Designing a minibinder against a putative bacterial pre-16S rRNA nuclease

The target is a putative pre-16S rRNA nuclease from bacteria, possibly a single domain of the full protein.

Target sequence: MELLSTGNMENENRILALDIGEKRVGTAISDPLGYTAQPGPTLERKPEEQFWRKLEELLATWSVRCAVVGLPIGLGGQKTSPSYIAVMEFLRQAQQKWPEIEWKTWDERLTTTQAIQILSAAPGKKRRDKSLRDQIAAQLILDSYLRSPKGRSGV

Starting binder, 69 residues: MEEFERVIEEREQWLVKNKYSPEQAKFTLMLAYRRLEELLGKDPEERRALKRYGKQLRRIYLKIKKLRQ

Predicted structure:
């Protein structure tokens, strides 16, 4: 999906957030002023060459200089070792491909707390909708980052 | 306040153009509202602006819900 040019909006460096999954990578993109998290495209991991090409296009389209990757630590009861390894392998390759981009990690436990609070405002089936949680995971990562002192300081 | 109105307008164009589901759109708009609420102060002018932004965001949600039926 291509965003139509409206002049100055495409000239702003955007912050990208990624939720690395086994089959899919969710993305979120900041607005031009860096206040809010917008949903981005979902990228398929396979074929791998296409994944890296689409990620490259996304990074270039939005002049990304800072990318925030969710880090799955301590998510209750689940096996975190394979997911953690997948994130670290992604980071190693991404840092090699784009060393000029600042690749940051973000503790998903903080994102999970905020997700519960926001989803609690939508009672019933939306609280239990795992598909919705998967769709918004990258947005929650980015929202948490933008609200943090790290997101404002840039250092 | 004019910068927030531009953020809201971009949000509408983004969600409509990229054909996001009503559920994801609703979540996105709720996040934006809460962020604007945090950024605005509590004086009467800013409270009126927040109320106006909330109505705008709700209108966008209803538009997307209708478009996706």
């Amino acid at each position: 999906m291509e965003l139509l040019s409206t002049g100055n909006m495409e000239n702003e460096n955007r912050i990208l957030a990624l939720d690395i999954g086994e089959k899919r990578v969710g993305t979120a993109i900041s607005d031009p002023l860096g206040y809010t998290a917008q949903p981005g495209p979902t990228l398929e991991r396979k074929p791998e060459e296409q994944f890296w090409r689409k990620l490259e296009e996304l990074l270039a389209t939005w002049s990304v200089r800072c990318a925030v990757v969710g880090l799955p630590i301590g998510l209750g009861g689940q096996k975190t070792s394979p997911s953690y390894i997948a994130v670290m392998e992604f980071l190693r390759q991404a840092q090699q491909k784009w060393p000029e981009i600042e690749w940051k990690t973000w503790d998903e436990r903080l994102t999970t707390t905020q997700a519960i609070q926001i989803l609690s405002a939508a009672p019933g089936k939306k609280r239990r909708d795992k598909s919705l949680r998967d769709q918004i995971a990258a947005q929650l990562i980015l929202d948490s980052y933008l609200r943090s002192p790290k997101g404002r300081s840039g250092v | 306040m004019e910068e927030f109105e531009r953020v809201i307008e971009e949000r509408e164009q983004w969600l409509v153009k990229n054909k996001y589901s009503p559920e994801q759109a609703k979540f996105t708009l709720m996040l934006a509202y809460r962020r604007l609420e945090e950024l605005l102060g509590k004086d009467p002018e800013e409270r009126r602006a927040l109320k106006r932004y909330g109505k705008q965001l709700r209108r966008i949600y209803l538009k997307i819900k209708k478009l996706r039926q």

The site on the target combines a loop and strand running from D31 to P41 with a helical surface that includes I118, L132, I136, Q139 and R147. The binder meets it with its first two helices and the loop between them. All structures and outcomes here are model predictions, and none has been checked by experiment.

Each variant is made from, and compared with, the reference: the best design so far, beginning with the starting binder. Mutations are always in the binder, and target residues are labelled as such.

The first variant, L15M with K26Y, is far less likely to bind, by the model. L15 in helix 1 rests against target P39, while K26 in helix 2 has no lasting partner. The variant cannot be placed reliably on the target, so there are no new contacts to explain the loss.

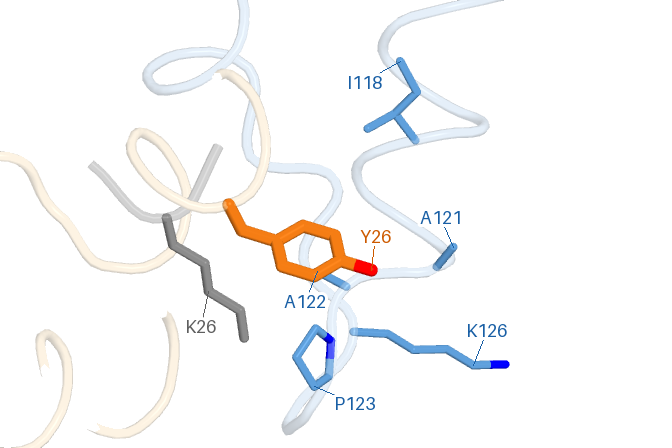
K26Y beside target I118, P123 and K126, with the old side chain gray, the new one orange and target residues blue. These views use one predicted model apiece and draw its polar contacts as dashes; the text follows the consensus of the predictions, so the two can differ.

E3R leaves the modelled chance of binding about the same. Near the start of helix 1, arginine touches target L33 and hydrogen-bonds to target Y35, as glutamate does. The position appears to accept a long polar side chain of either charge.

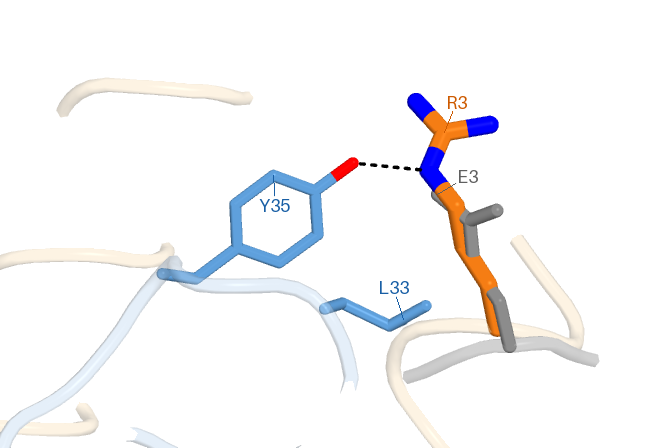
E3R with target L33 and Y35.

With V7L and Y20R, the model finds binding less likely. In helix 1, the larger L7 stays against target D31 but trades target L33 for Y35. In the loop, R20 preserves the tyrosine's hydrogen bonds to the backbone of target P39 and G40. These modest changes do not show which mutation is costly.

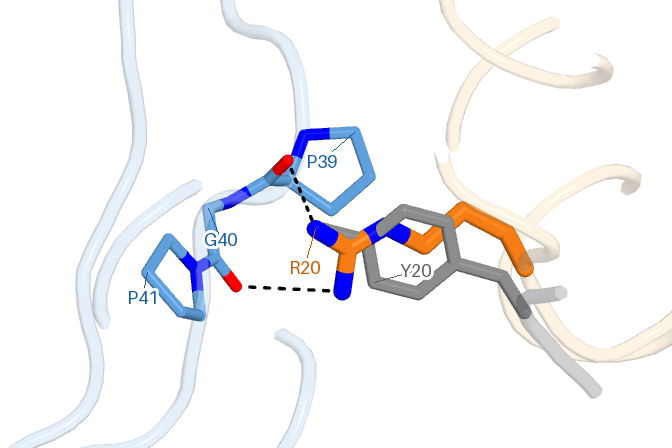
Y20R with target P39, G40 and P41.

R34M makes no real difference to predicted binding. R34 in helix 2 only grazes target Q117, I118 and R147, and methionine is just as loosely engaged, near target Q114 and R147. Its charge seems dispensable at this edge of the interface.

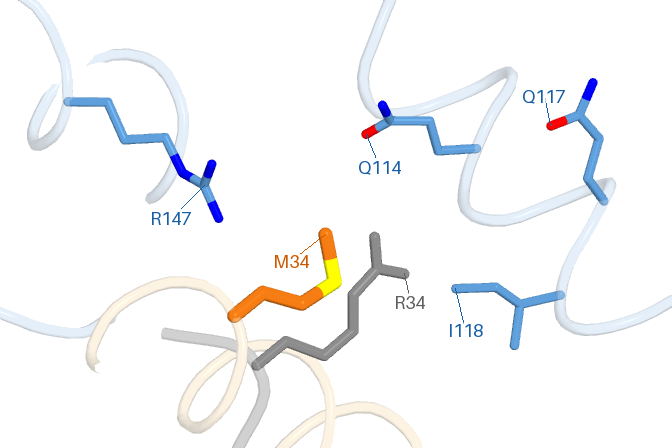
R34M with target Q114, Q117, I118 and R147.

K17N with F27L is about as likely to bind as the reference, by the model. Position 17 in helix 1 has no regular contact either way. F27 in helix 2 lies on a largely hydrophobic patch of target I118, I136, Q139 and L140. Leucine no longer reaches target L140, but apparently covers enough of the rest.

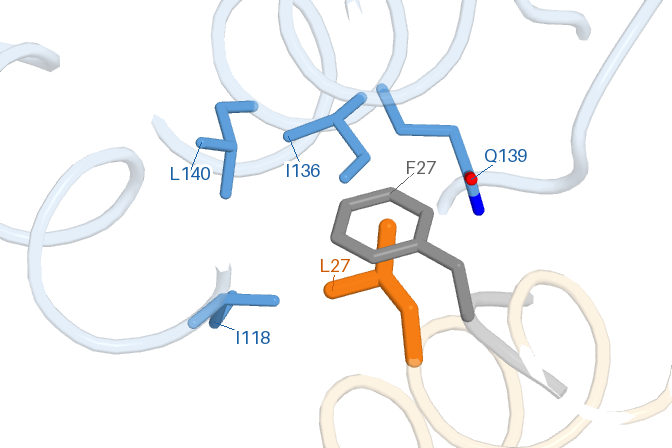
F27L with target I118, I136, Q139 and L140.

Pairing F4Y with L15V makes binding far less likely in the model. In helix 1, Y4 lies against target Y35 just as F4 does. The shorter V15 loses target P39, and binder Y20 loses its hydrogen bond to the backbone of target G40. This hints at a loosened hold on the strand, though F4Y may contribute.

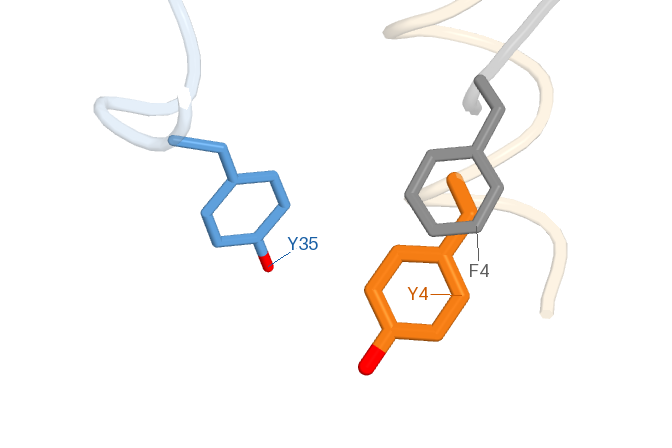
F4Y with target Y35.

E3A with F27L is predicted to be less likely to bind. Alanine gives up the hydrogen bond to target Y35 and only brushes target L33. L27 now touches target L119 and I136, away from I118, Q139 and L140. Since F27L is tolerated alongside K17N, E3A or the combination is the likelier cause.

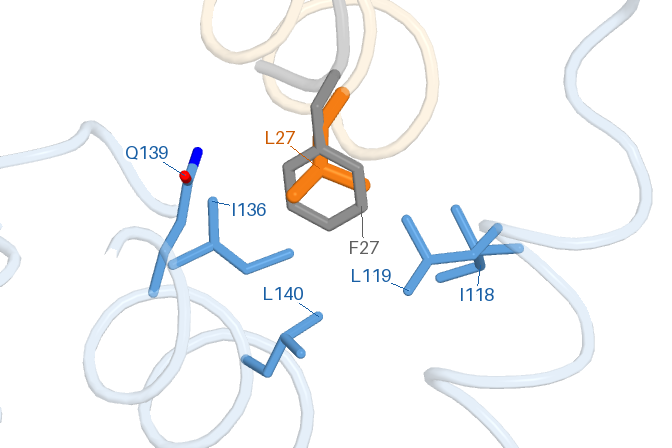
F27L with target I118, L119, I136, Q139 and L140.

The model rates E10L with Y20A far less likely to bind. E10 in helix 1 forms a salt bridge with target R14, and Y20 hydrogen-bonds to the backbone of target P39 and G40. Neither new side chain can make such bonds. No dependable binding arrangement emerges, and the two effects cannot be separated.

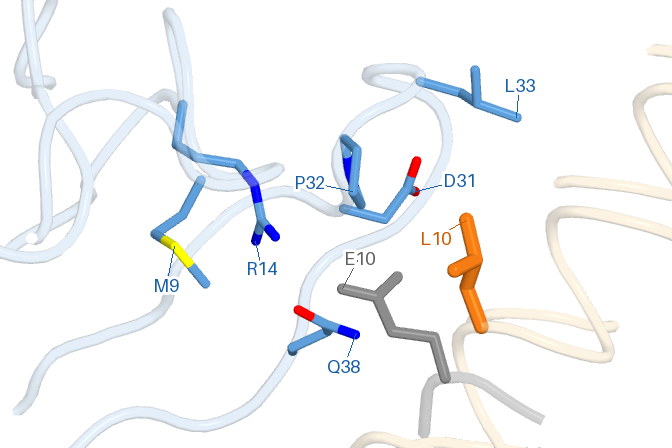
E10L with target R14, D31, P32 and Q38.

L15I with R35V also lowers the modelled likelihood of binding sharply. L15 touches target P39, while R35 in helix 2 hydrogen-bonds to the backbone of target Y35 and lies along target T36 and R147. Valine lacks that reach, and both replacements are beta-branched, which helices tend to disfavor. These are only possible reasons, as the variant's placement is uncertain.

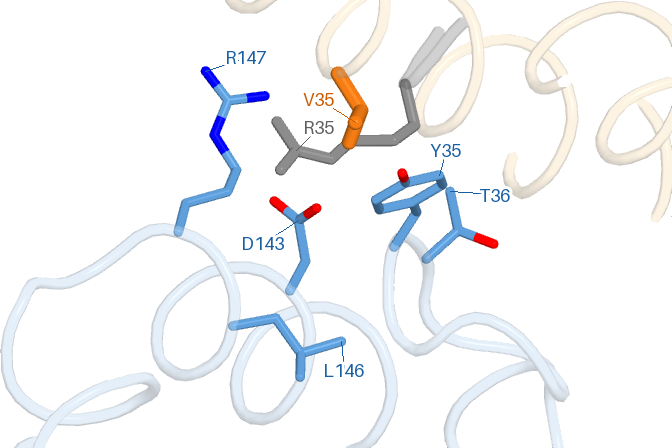
R35V with target Y35, T36 and R147.

E3K with W14M is more likely to bind, by the model, and becomes the reference. K3 keeps target L33 but drops the hydrogen bond to target Y35. In helix 1, W14 spans target I29, Q38, P39 and W62 and bonds to the P39 backbone, whereas M14 touches only Q38. Binder E10 gains a hydrogen bond to target Q38, and L15 slips off target P39. A smaller residue may let the helix settle better, but the contacts do not clearly explain the gain or credit either mutation.

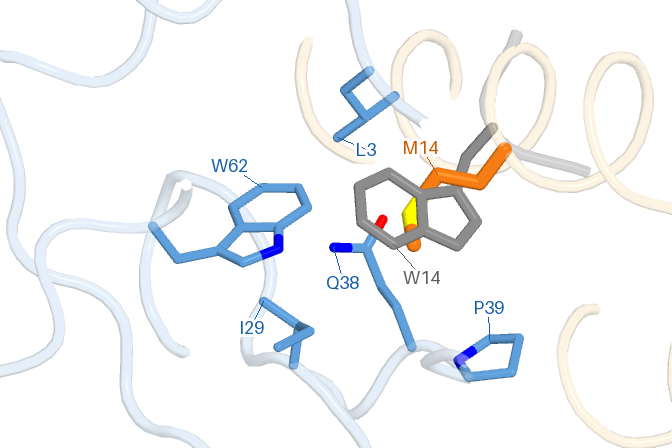
W14M with target I29, Q38, P39 and W62.

Q24L raises the predicted chance of binding and is carried forward. In helix 2, Q24 hydrogen-bonds to the backbone of target Q135. Leucine gives up that bond and nestles among target P39, L132 and Q135, suggesting that this spot rewards nonpolar contact. Binder R11 also gains a hydrogen bond to the backbone of target A37 and M14 reaches target W62, while Y20 loses its bond to the target P39 backbone.

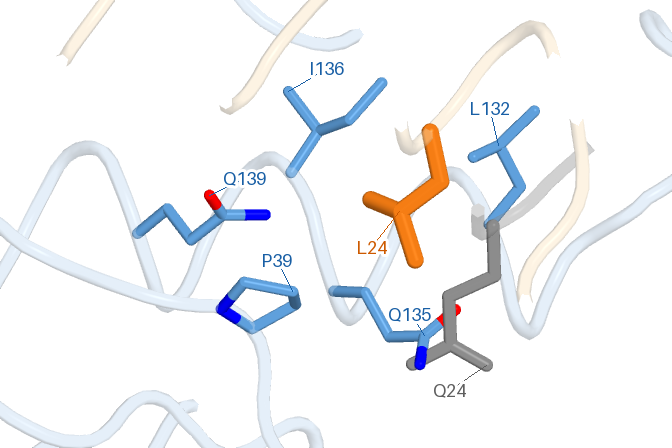
Q24L with target P39, L132 and Q135.

Y20N, on the reference now carrying E3K, W14M and Q24L, is far less likely to bind, by the model. Tyrosine covers target P39, but asparagine merely skims target Q135. New contacts from helix 2 to target Y35, T36 and L146 do not compensate. The loop probably needs a side chain large enough to reach the proline.

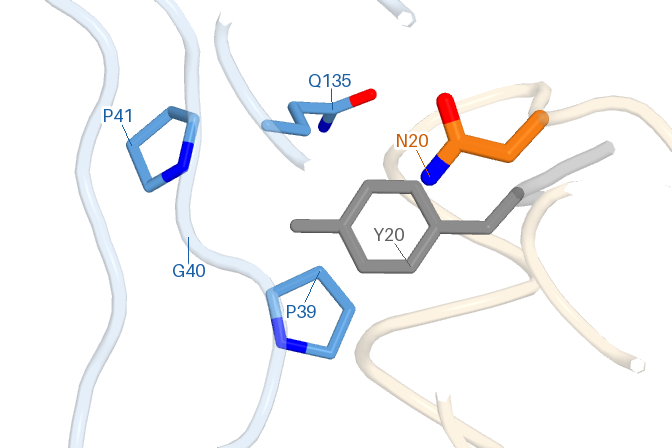
Y20N with target P39, G40, P41 and Q135.

For E10Q with R35F, modelled binding is much less likely. Glutamine cannot form E10's salt bridge with target R14. Phenylalanine removes a positive charge near target R147 and R152, but also the hydrogen bond to the backbone of target Y35. The model finds no convincing complex, leaving the cause unresolved.

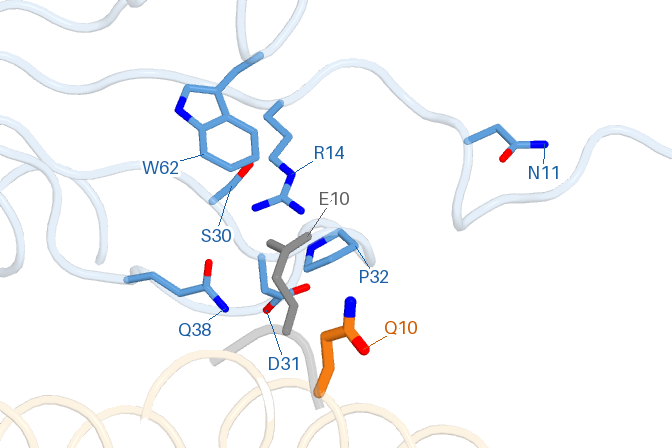
E10Q with target R14, P32, Q38 and W62.

R11W with F27Q is far less likely to bind in the model. In helix 1, tryptophan keeps a hydrogen bond to target T36 but loses those to target A37 and Q38. Q27 still meets target I118 and I136 but not Q139 or L140. A polar amide is plausibly a poor match for that hydrophobic patch, although the bulky W11 could be equally responsible.

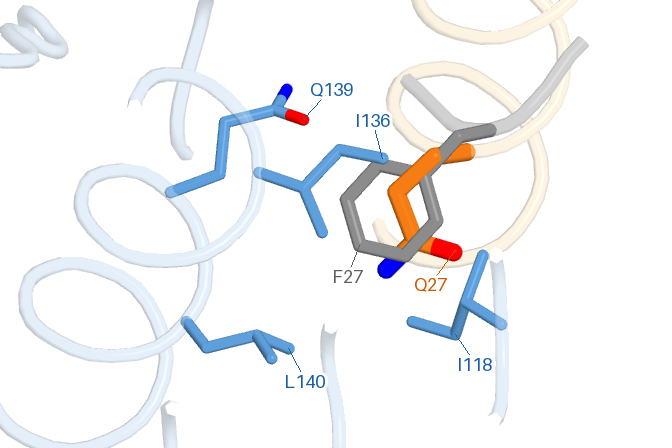
F27Q with target I118, I136, Q139 and L140.

E10S with R11N is more likely to bind, by the model, and both mutations join the reference. S10 gives up the salt bridge with target R14 but keeps target P32 and the hydrogen bond to target Q38. N11 retains the bond to target T36 while losing those to A37 and Q38. Binder V7 now reaches target T36, L15 returns to target P39, and Y20 again bonds to that proline's backbone. Together, the shorter polar residues may seat helix 1 more snugly.

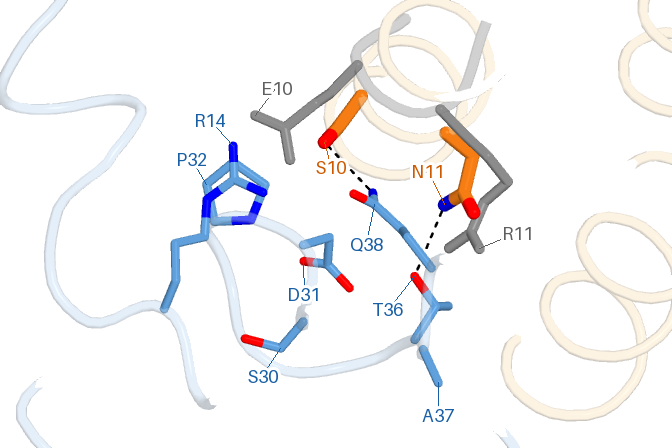
E10S and R11N with target R14, P32, T36 and Q38.

Combining E23D and E38R, both in helix 2, leaves predicted binding essentially level. D23 maintains the salt bridge to target K126. R38 replaces a salt bridge to target R147 with a close approach of like charges, so that bridge seems to contribute little.

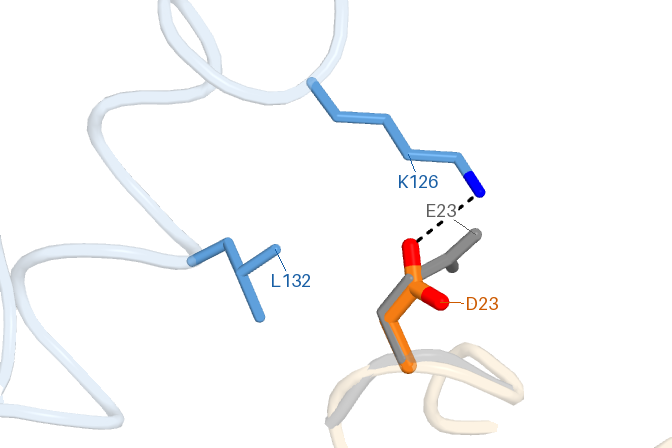
E23D with target K126 and L132.

By the model, T28H with R35M is far less likely to bind. In helix 2, H28 keeps threonine's hydrogen bond to target Q139 and adds one to the backbone of target A37, but binder L24 loses target P39 and N11 loses its packing against target Q38. M35 lies along target Y35, T36, L146 and R147 without arginine's bond to the Y35 backbone. Crowding by histidine, the missing bond, or both could explain the drop.

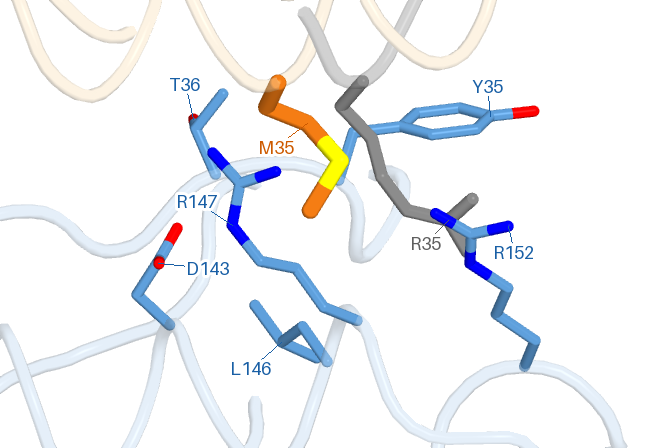
R35M with target Y35, T36, L146 and R147.

R6E with M14L is neither more nor less likely to bind, by the model. In helix 1, E6 settles against target L33, which arginine only skirts. L14 adds target P39 to methionine's contacts with target Q38 and W62, without evident benefit.

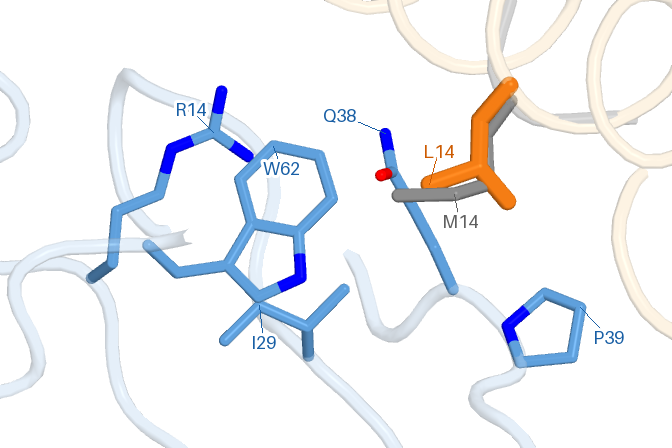
M14L, in the variant with R6E, beside target Q38, P39 and W62.

M14L alone likewise leaves the predicted likelihood of binding about unchanged. Leucine again touches target Q38, P39 and W62, while binder Y20 loses its hydrogen bond to that proline's backbone. The two medium-sized hydrophobic residues appear interchangeable here, and the reference keeps M14.

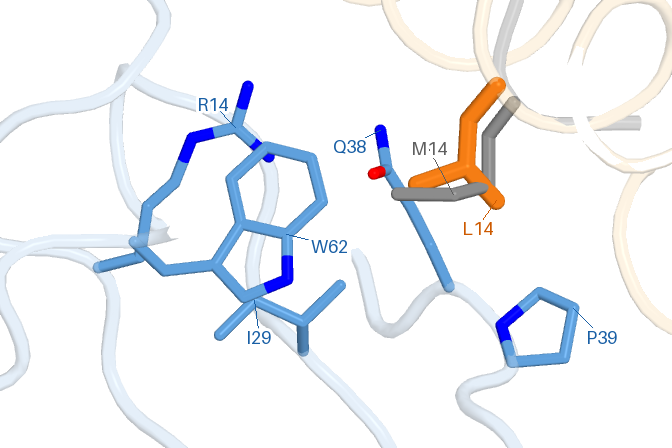
M14L alone with target Q38, P39 and W62.

The best design carries E3K, E10S, R11N, W14M and Q24L. By the model, it is far more likely to bind than the starting binder, and its interface is predicted with confidence.

Final binder: MEKFERVIESNEQMLVKNKYSPELAKFTLMLAYRRLEELLGKDPEERRALKRYGKQLRRIYLKIKKLRQ

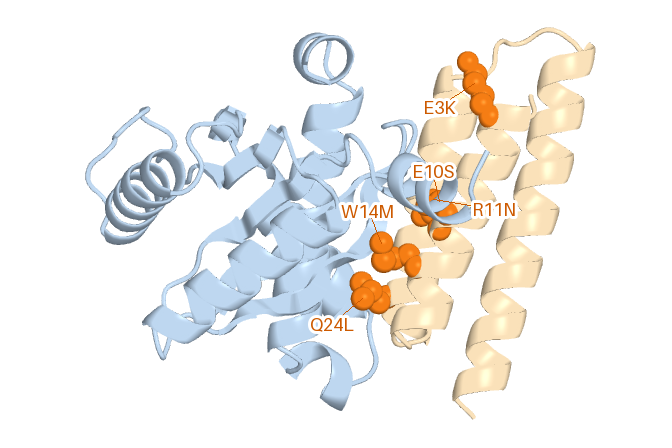
The whole final complex, with the target pale blue, the binder pale orange and side chains that differ from the start as orange spheres.

The predictions favor a binder that surrounds target P39 and covers the neighboring hydrophobic patch. The clearest evidence is for leucine at binder position 24, against target P39 and L132, and for keeping tyrosine at 20, where the short asparagine is very costly. Position 27 suits phenylalanine, or in one pairing leucine, against target I118 and I136.

Along helix 1, the model favors the short polar pair S10 and N11, bonding to target Q38 and T36, and methionine or leucine at 14. L15, T28 and R35 are best retained, since every variant changing them fares far worse, though always with a second mutation. The same caveat applies to avoiding alanine at 3, tryptophan at 11 and glutamine at 27. Charges at binder positions 3, 6, 34 and 38 appear flexible, and extra contacts or salt bridges are not in themselves a sign of better predicted binding.